The target is a DUF6036 family nucleotidyltransferase from Aurantimicrobium minutum.

Target sequence: MARPATLDYAALIELFTAIGESLETKHATATVYVFGGAAMLMHGLRQGMTEDIDVYSLRSDSLRETVTELTAEYDLAPEWVSSTGSGFVPGPGTDELIQEKVFGGLTVQIASPRNLLAHKLTALRPKDLDDLHVLMKINEISHSSQALAIVTELYDVETGVPHIELGDIERWVAGWLARHS

Starting minibinder: MDIDDVKIYKDDNDLNLIIQVGDEKLKVEVSKSDTEEQLIEFFKIRFGFVFSDEEDQKELLKIILKAWKKFQ

Predicted starting complex, target first:
């Protein structure tokens, strides 16, 4: 039974570099939109580790082949790169503040802190508490309406996140502000 | 909010802790990797405005932690 890989910033850079080199040997390029803990690490907003790399899409055949090969070569957990979370986040077309880094044949688009805040607020889990603290500060949230505006502008409220109501986000943010303003 | 009206249980798929106060339900995804400190601070943030009495807030946190430990 494979164990989950523990990925810090240095591991992310090494793996992106390996993906980019592999794509070049295949005469291919690919772009990934990275969110979640990996994006937090790439922004320097988290100093620890993440269990996997959340990407919006893994549709490129060359990219999928490369990921399979590196999984075996580095003895990585299955799903160390995963697009299963893409159903819970808006795509890169909504991300006006996206940053890019190029690793050979791979372009890594890094979800902005604004979009990451919306992702974390719609998930609203205790395990994300440290990320939420940092994202609230970097987005300069001083009123619950600002956080709600970010969420509602990026998500279709009619198709929203099934397990959370906007009122729950509002109450959590108000509580956060009362404790940290 | 009256602390005596609080009910806490896990949902049908065991992924969420349900905190019910009267007719309102709060659904929170919890995991084995959560720490007690994360849960305490998360719920202090969420419920700091719901109870006017600080002792009721402390009692709610004790009930949540007890339920979480039982359901791990």
């Amino acid at each position: 039974m494979a164990r989950p890989a523990t990925l810090d910033y240095a591991a992310l850079i090494e793996l992106f570099t390996a993906i980019g080199e592999s794509l070049e040997t295949k005469h291919a390029t690919a772009t990934v939109y990275v969110f979640g803990g990996a994006a937090m690490l790439m922004h320097g907003l988290r100093q620890g580790m993440t269990e996997d790399i959340d990407v919006y899409s893994l549709r490129s055949d060359s990219l999928r082949e490369t990921v399979t090969e590196l999984t075996a070569e580095y003895d990585l957990a299955p799903e160390w790169v995963s697009s299963t979370g893409s159903g819970f986040v808006p795509g890169p077309g909504t991300d006006e503040l996206i940053q890019e880094k190029v690793f050979g044949g791979l372009t890594v688009q890094i979800a902005s802190p604004r979009n990451l805040l919306a992702h974390k607020l719609t998930a609203l889990r205790p395990k994300d508490l440290d990320d939420l603290h940092v994202l609230m500060k970097i987005n300069e949230i001083s009123h619950s309406s600002q956080a709600l505006a970010i969420v509602t502008e990026l998500y279709d409220v009619e198709t929203g996140v099934p397990h959370i109501e906007l009122g729950d986000i509002e109450r959590w943010v108000a509580g956060w502000l009362a404790r940290h303003s | 909010m009256d602390i005596d009206d609080v009910k806490i249980y896990k949902d049908d798929n065991d992924l969420n802790l349900i905190i019910q106060v009267g007719d309102e339900k709060l659904k929170v995804e919890v995991s084995k990797s959560d720490t007690e400190e994360q849960l305490i601070e998360f719920f202090k943030i969420r419920f700091g405005f719901v109870f006017s009495d600080e002792e009721d807030q402390k009692e709610l946190l004790k009930i949540i932690l007890k339920a979480w430990k039982k359901f791990q």

Nothing was measured in a laboratory: all structures were predicted, and each effect was judged from the modelled interface.

## Step 1: Positions 34 and 49

The first replacements were p.Asp34Asn/p.Phe49Leu. The binder's loop residue Asp34 grazed target Pro126 and Lys127, while Phe49, in its first helix, rested on target Gly175 and Ala178. The variant was a poorer predicted binder. Asn34 behaved like aspartate, but Leu49 found no lasting contact. Glycine and alanine leave a shallow helical surface, which a ring may cover better than leucine.

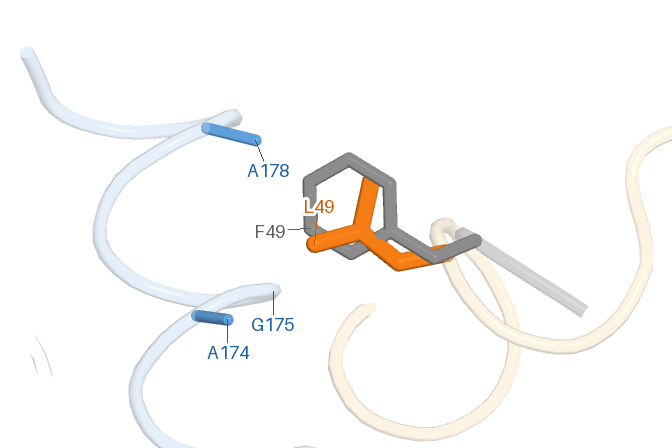
Close-up of p.Phe49Leu by target Ala174, Gly175 and Ala178, with the old side chain gray, the new one orange and target residues blue. Throughout, dashed lines are the polar contacts of just the one model drawn; only those that persist from model to model count as bonds in the text.

## Step 2: Positions 41, 42 and 46

Three helix residues changed in p.Glu41Ile/p.Phe42Trp/p.Arg46Phe. Glu41 touched target Leu129 and formed a salt bridge with Arg179. Phe42 lay between the target's Leu124–Pro126 loop and Trp172. Arg46 paired with target Asp168 and leaned on Trp172 and the like-charged Arg171. The combination was predicted to weaken binding greatly, and no reliable complex emerged. Lost salt bridges or crowding by the new rings could have been responsible.

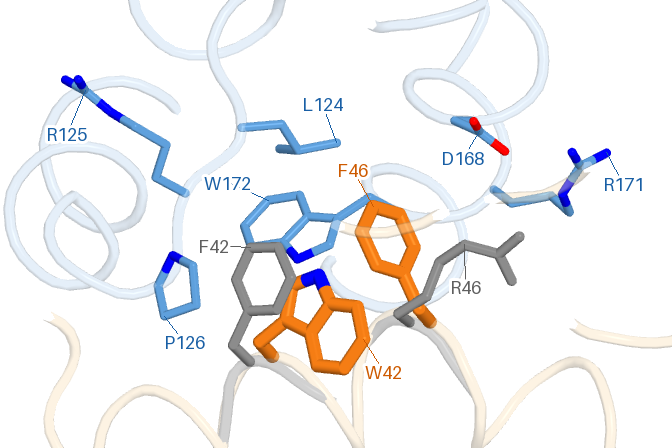
p.Phe42Trp/p.Arg46Phe laid onto the earlier pose, near target Leu124–Pro126, Asp168, Arg171 and Trp172.

## Step 3: Positions 34, 39 and 46

In p.Asp34Glu/p.Leu39His/p.Arg46Tyr, the binder exchanged peripheral Asp34, the helical Leu39 that met target Pro126, and Arg46 with its bridge to target Asp168. This was a much poorer predicted binder. Its placement was too uncertain to read, although polar histidine might have suited the proline less well than leucine.

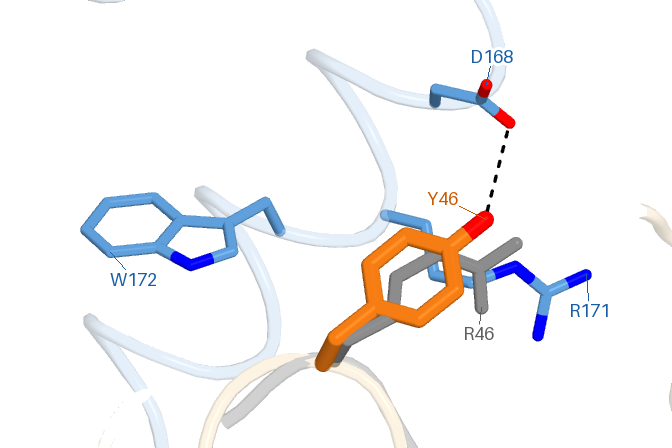
p.Arg46Tyr beside target Asp168, Arg171 and Trp172.

## Step 4: Positions 26, 28, 41 and 45

Next came p.Leu26Pro/p.Val28Ile/p.Glu41Lys/p.Ile45Gln. On the binder's third strand, Leu26 touched target Asp168 and Val28 touched Pro126. In its helix, Glu41 paired with target Arg179, and Ile45 nestled among Trp172, Gly175, Trp176 and Arg179. Predicted binding weakened sharply, leaving no trustworthy arrangement. Proline may have disrupted the strand, lysine repelled Arg179, or glutamine mismatched a largely nonpolar site.

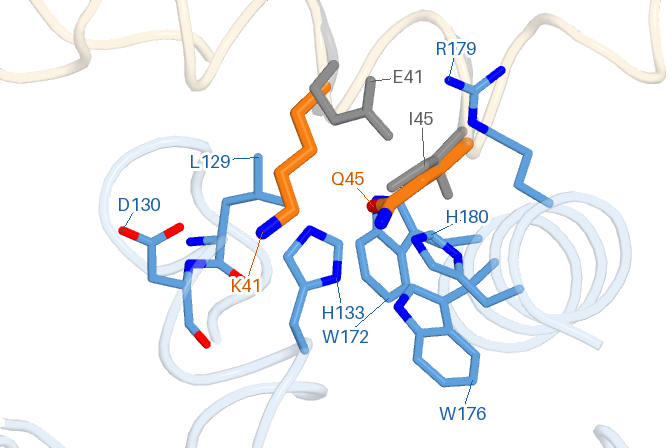
p.Glu41Lys/p.Ile45Gln on the earlier pose, with target residues including Leu129, Trp172, Trp176 and Arg179.

## Step 5: Positions 27, 29, 42 and 45

The set p.Lys27Asp/p.Glu29Tyr/p.Phe42Ile/p.Ile45Leu altered Lys27, which had no regular partner, Glu29, which lay against target Arg125, and both Phe42 and Ile45, which shared target Trp172. The result was a far poorer predicted binder that could not be placed with confidence. Both helix positions stayed hydrophobic, so shape may have mattered there, though the strand replacements could also have been at fault.

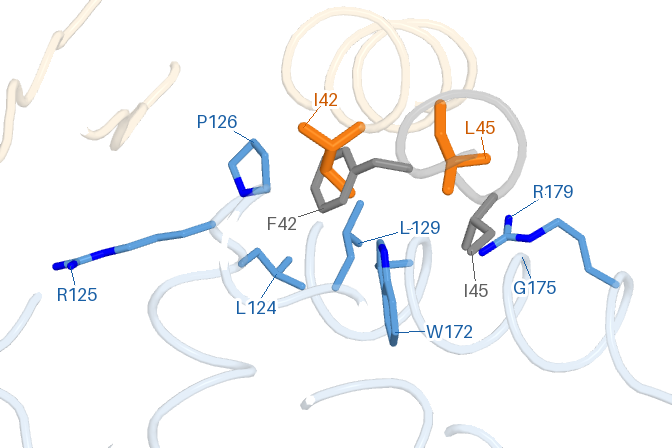
p.Phe42Ile/p.Ile45Leu with target residues including Leu124–Pro126, Trp172 and Arg179.

## Step 6: Positions 27, 39 and 46

With p.Lys27Ser/p.Leu39Ile/p.Arg46Tyr, the binder replaced the unengaged Lys27, Leu39 on target Pro126, and Arg46 opposite target Asp168. The trio was predicted to weaken binding. Ser27 only brushed target Ile164, and Ile39 barely reached Pro126. Tyr46 lay on target Arg171 and Trp172 but could not keep the salt bridge. Binder Glu24 gained a bridge to Arg171, which apparently did not make up for looser packing elsewhere.

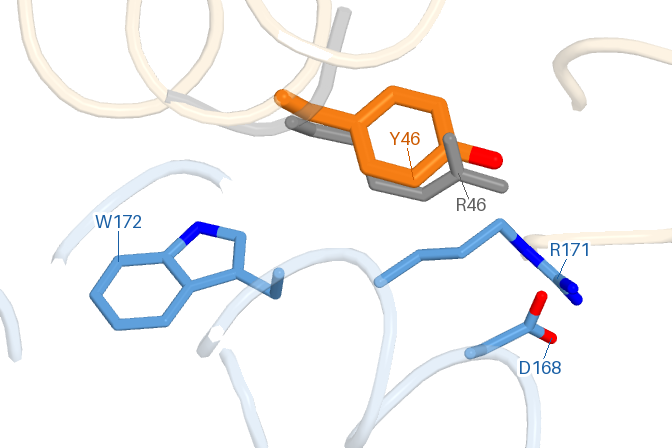
p.Arg46Tyr with target Asp168, Arg171 and Trp172.

## Step 7: Position 45

The single replacement p.Ile45Phe enlarged the binder side chain that sat among target Trp172, Gly175, Trp176 and Arg179. This alone made a much poorer predicted binder, with no credible docked structure. The site probably had room for a compact branched side chain but not a phenyl ring.

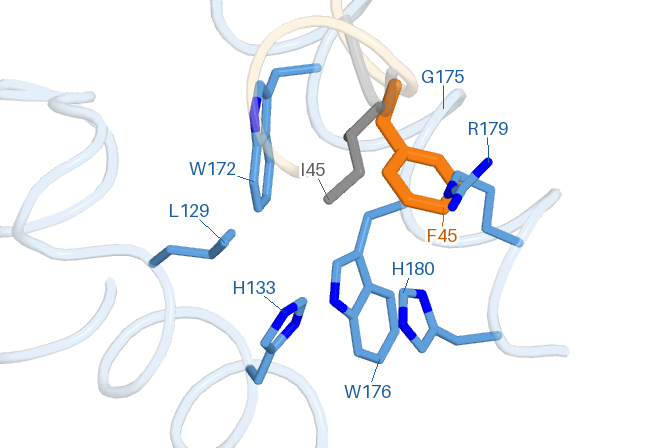
p.Ile45Phe laid onto the earlier pose, with target residues including Trp172, Gly175, Trp176 and Arg179.

## Step 8: Positions 34 and 44

Before p.Asp34Gln/p.Lys44His, binder Asp34 skimmed target Pro126 and Lys127, and the helical Lys44 lay against target Arg179. The pair was predicted to weaken binding severely. No dependable complex was obtained, and the modest original contacts did not explain so large a loss.

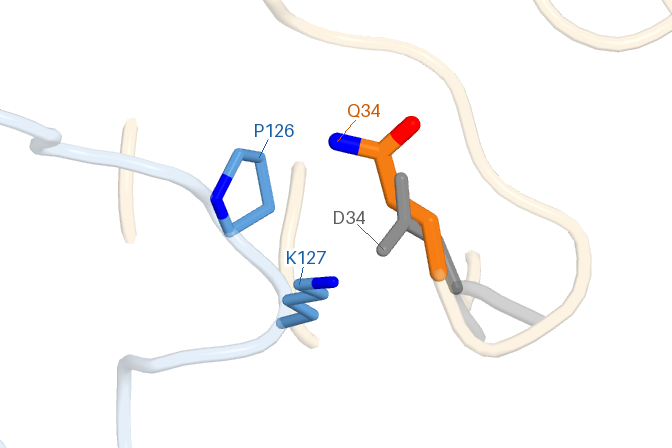
p.Asp34Gln on the earlier pose, beside target Pro126 and Lys127.

## Step 9: Position 46

In p.Arg46Met, the binder gave up the arginine that bridged to target Asp168 and lay against Trp172 and the positive Arg171. The variant was a better predicted binder and became the current lead. Met46 packed against target Leu124, Arg171 and Trp172, and binder Glu24 formed a salt bridge with Arg171.

Relief of charge repulsion probably helped. Tyrosine had also removed the charge and allowed the Glu24 bridge, however, in a variant that fared worse. Methionine's flexible, nonpolar chain may have fitted better, although the rings were only tried alongside other replacements.

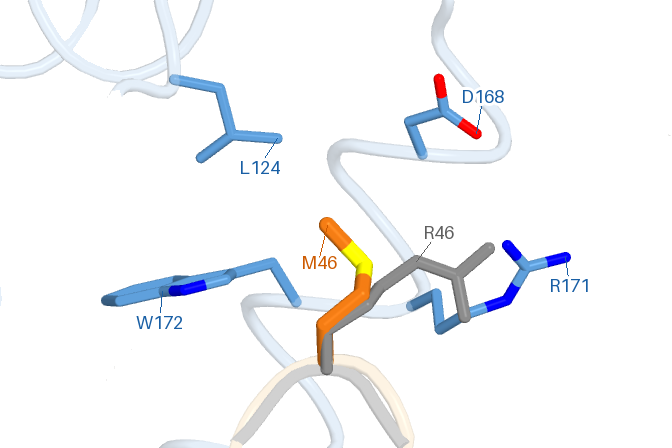
p.Arg46Met among target Leu124, Asp168, Arg171 and Trp172.

## Step 10: Positions 29 and 42

Applied to the current lead, p.Glu29Phe/p.Phe42Met changed the binder's contact with target Arg125 and its ring between Leu124–Pro126 and Trp172. Predicted binding became much weaker. Phe29 still met Arg125, and Met42 kept the old partners while adding target Leu129, so the contacts offered little explanation. Methionine may have filled the space less snugly than a rigid ring.

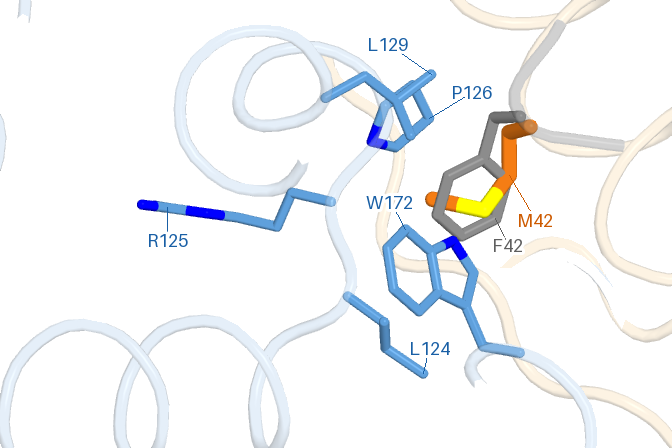
p.Phe42Met with target Leu124–Pro126, Leu129 and Trp172.

## Step 11: Positions 24, 42 and 70

The replacements p.Glu24Lys/p.Phe42Leu/p.Lys70Ala affected the binder's bridge to target Arg171, its ring beside Trp172, and a second-helix lysine with no steady target contact. They gave a far poorer predicted binder whose position remained unresolved. Charge reversal opposite Arg171 and a smaller side chain at 42 were both plausible causes.

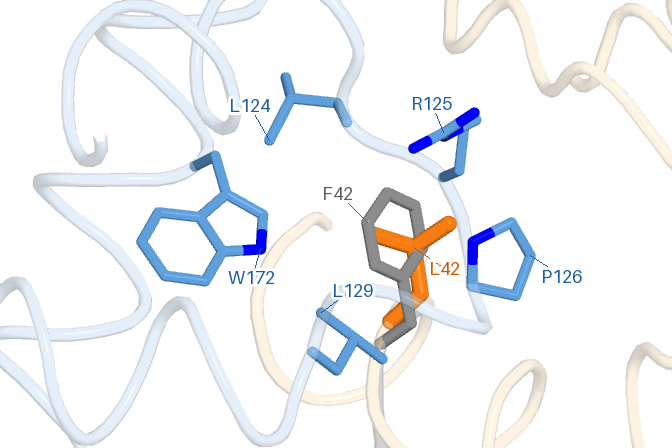
p.Phe42Leu near target Leu124–Pro126, Leu129 and Trp172.

## Step 12: Positions 34 and 42

In p.Asp34Gln/p.Phe42Met, binder Asp34 at the rim of the target loop changed together with Phe42, which packed between that loop and Trp172. The pair was predicted to weaken binding markedly and yielded no convincing complex. Each replacement had already appeared in a much poorer variant, so the blame could not be divided.

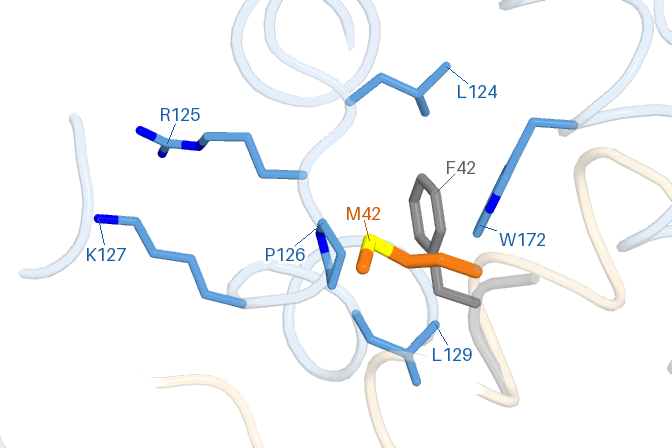
p.Phe42Met laid onto the earlier pose, near target Leu124–Lys127, Leu129 and Trp172.

## Step 13: Positions 39, 43 and 49

The binder's first helix received p.Leu39Ile/p.Phe43Tyr/p.Phe49Tyr. Leu39 touched target Pro126, Phe43 had no consistent partner, and Phe49 covered target Ala174, Gly175 and Ala178. Together they were predicted to strengthen binding, and all three entered the current lead.

Ile39 and Tyr43 both met Pro126, while Tyr49 lay over Arg171, Ala174 and Gly175. Binder Lys27 also gained a salt bridge to target Glu165. Aromatic rings pack well against proline and flat helical surfaces, which may explain the gain, but no replacement was isolated.

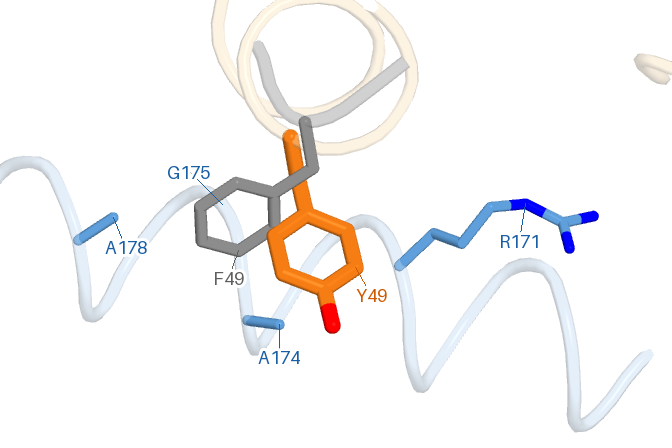
p.Phe49Tyr by target Arg171, Ala174, Gly175 and Ala178.

## Step 14: Positions 24 and 30

Two strand residues changed in p.Glu24Gln/p.Val30Ala: Glu24, paired with target Arg171, and Val30, in light contact with target Pro126. This variant was a much poorer predicted binder. Gln24 still packed against Arg171 and hydrogen-bonded to it, Ala30 lost touch with the target, and Lys27 lost target Glu165. A neutral amide may have been an inadequate substitute for the charge, or the smaller alanine may have loosened the binder's own packing.

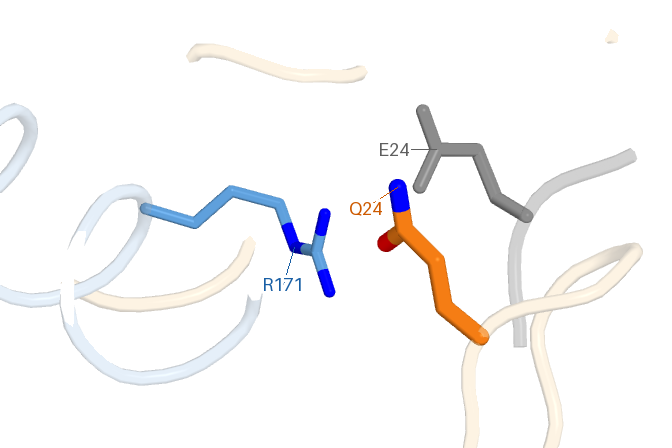
p.Glu24Gln beside target Arg171, with the old binder laid onto the new pose.

## Step 15: Positions 14, 17, 38 and 62

Of the binder residues changed by p.Asp14Ser/p.Leu17Val/p.Gln38Arg/p.Lys62Asn, only the helical Gln38 steadily touched the target, at Pro126. Predicted binding was essentially unchanged, and the current lead stayed. Arg38 added packing on target Leu129 and a salt bridge to Asp130; the other three remained unengaged. Losses may have offset this, since binder Glu41 no longer bridged to target Arg179, Ile39 left Pro126, and Asp34 lost a hydrogen bond to the backbone of Lys127.

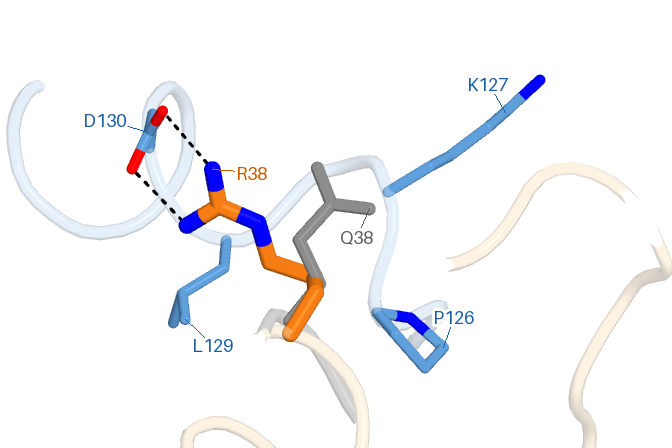
p.Gln38Arg with target Pro126, Lys127, Leu129 and Asp130.

## Step 16: Positions 29 and 41

The pair p.Glu29Asp/p.Glu41Phe shortened a binder side chain that grazed target Arg125 and Pro126 and removed the acid paired with target Arg179. It was predicted to weaken binding greatly, with no well-defined complex. Because that bridge had disappeared in step 15 without a net cost, the bulk of Phe41 or the change at 29 may have mattered more.

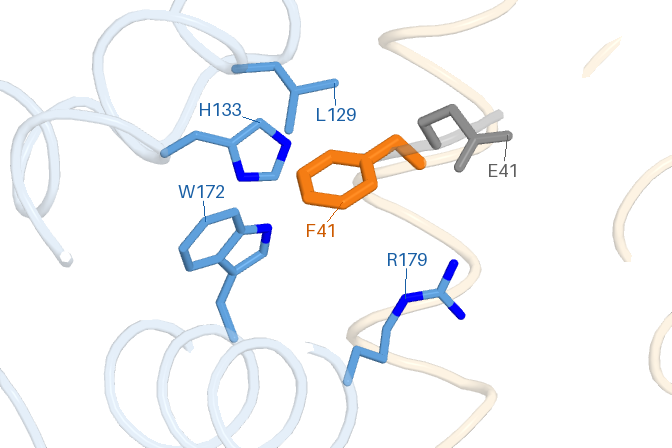
p.Glu41Phe on the earlier pose, among target Leu129, His133, Trp172 and Arg179.

## Step 17: Positions 26 and 29

On the third strand, p.Leu26Phe/p.Glu29His replaced Leu26, by then without a steady target contact, and Glu29, which skimmed target Arg125 and Pro126. The resulting design was a better predicted binder and took over as the current lead. Phe26 packed on target Arg171 and His29 on Arg125. Backbone hydrogen bonds also appeared, linking binder Lys25 to target Arg171 and Lys27 to Asp168. Rings can lie flat against arginine, and this pair may have seated the strand more closely.

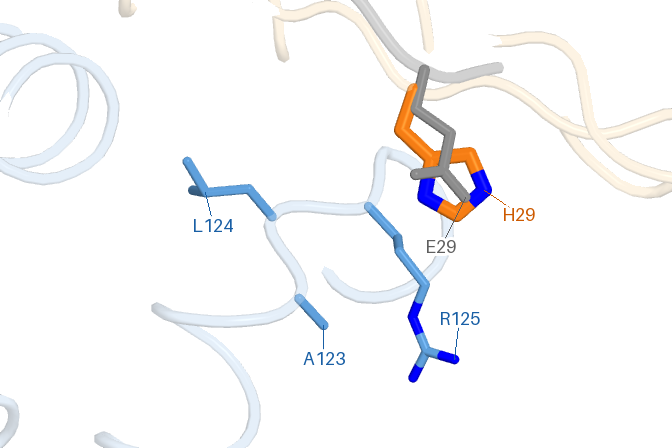
p.Glu29His beside target Ala123, Leu124 and Arg125.

## Step 18: Positions 28, 38, 48 and 52

In p.Val28Phe/p.Gln38Arg/p.Gly48Asp/p.Ser52Pro, binder Gln38 had touched target Pro126, whereas Val28 in the strand, Gly48 in the helix and Ser52 in a loop had no lasting partners. The set was predicted to strengthen binding and was carried forward.

Arg38 again packed on target Pro126 and Leu129 and paired with Asp130, while Asp48 formed a salt bridge with target Arg179. Phe28 and Pro52 made no steady target contact. Since Arg38 had brought no net gain in step 15, Asp48 or changes within the binder's fold probably contributed.

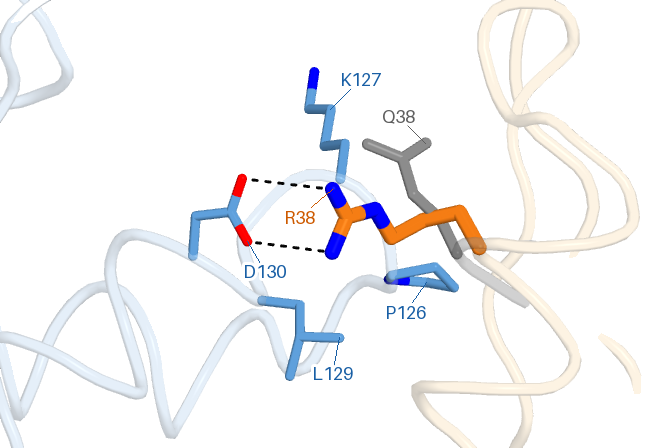
p.Gln38Arg near target Pro126, Lys127, Leu129 and Asp130.

## The overall best design

The replacements from steps 9, 13, 17 and 18 together gave a far better predicted binder than the start, with a confidently modelled interface.

Final sequence: MDIDDVKIYKDDNDLNLIIQVGDEKFKFHVSKSDTEERIIEFYKIMFDYVFPDEEDQKELLKIILKAWKKFQ

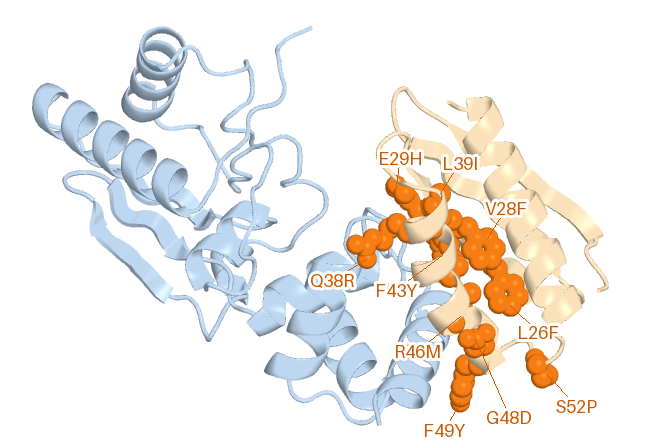
The whole final complex, with the target pale blue, the binder pale orange and side chains that differ from the start as orange spheres.

## What the target wants

The predictions favored a hydrophobic helix face against target Trp172 and the Leu124–Pro126 loop. On the binder, that meant phenylalanine at 42, compact isoleucine at 45 and flexible methionine at 46. They also favored Ile39 and Tyr43 on target Pro126, a ring at 49 over Ala174, Gly175 and Ala178, and Phe26 and His29 against Arg171 and Arg125, though these came only in combinations.

Around this core, the preferred design matched charges: binder Glu24 with target Arg171, Asp48 with Arg179, and Arg38 with Asp130. The predictions argued most directly against phenylalanine at 45 and arginine at 46. Evidence from combined replacements also discouraged exchanging Phe42, removing the acid at 24, placing leucine at 49, or putting a hydrophobic or positive side chain at 41.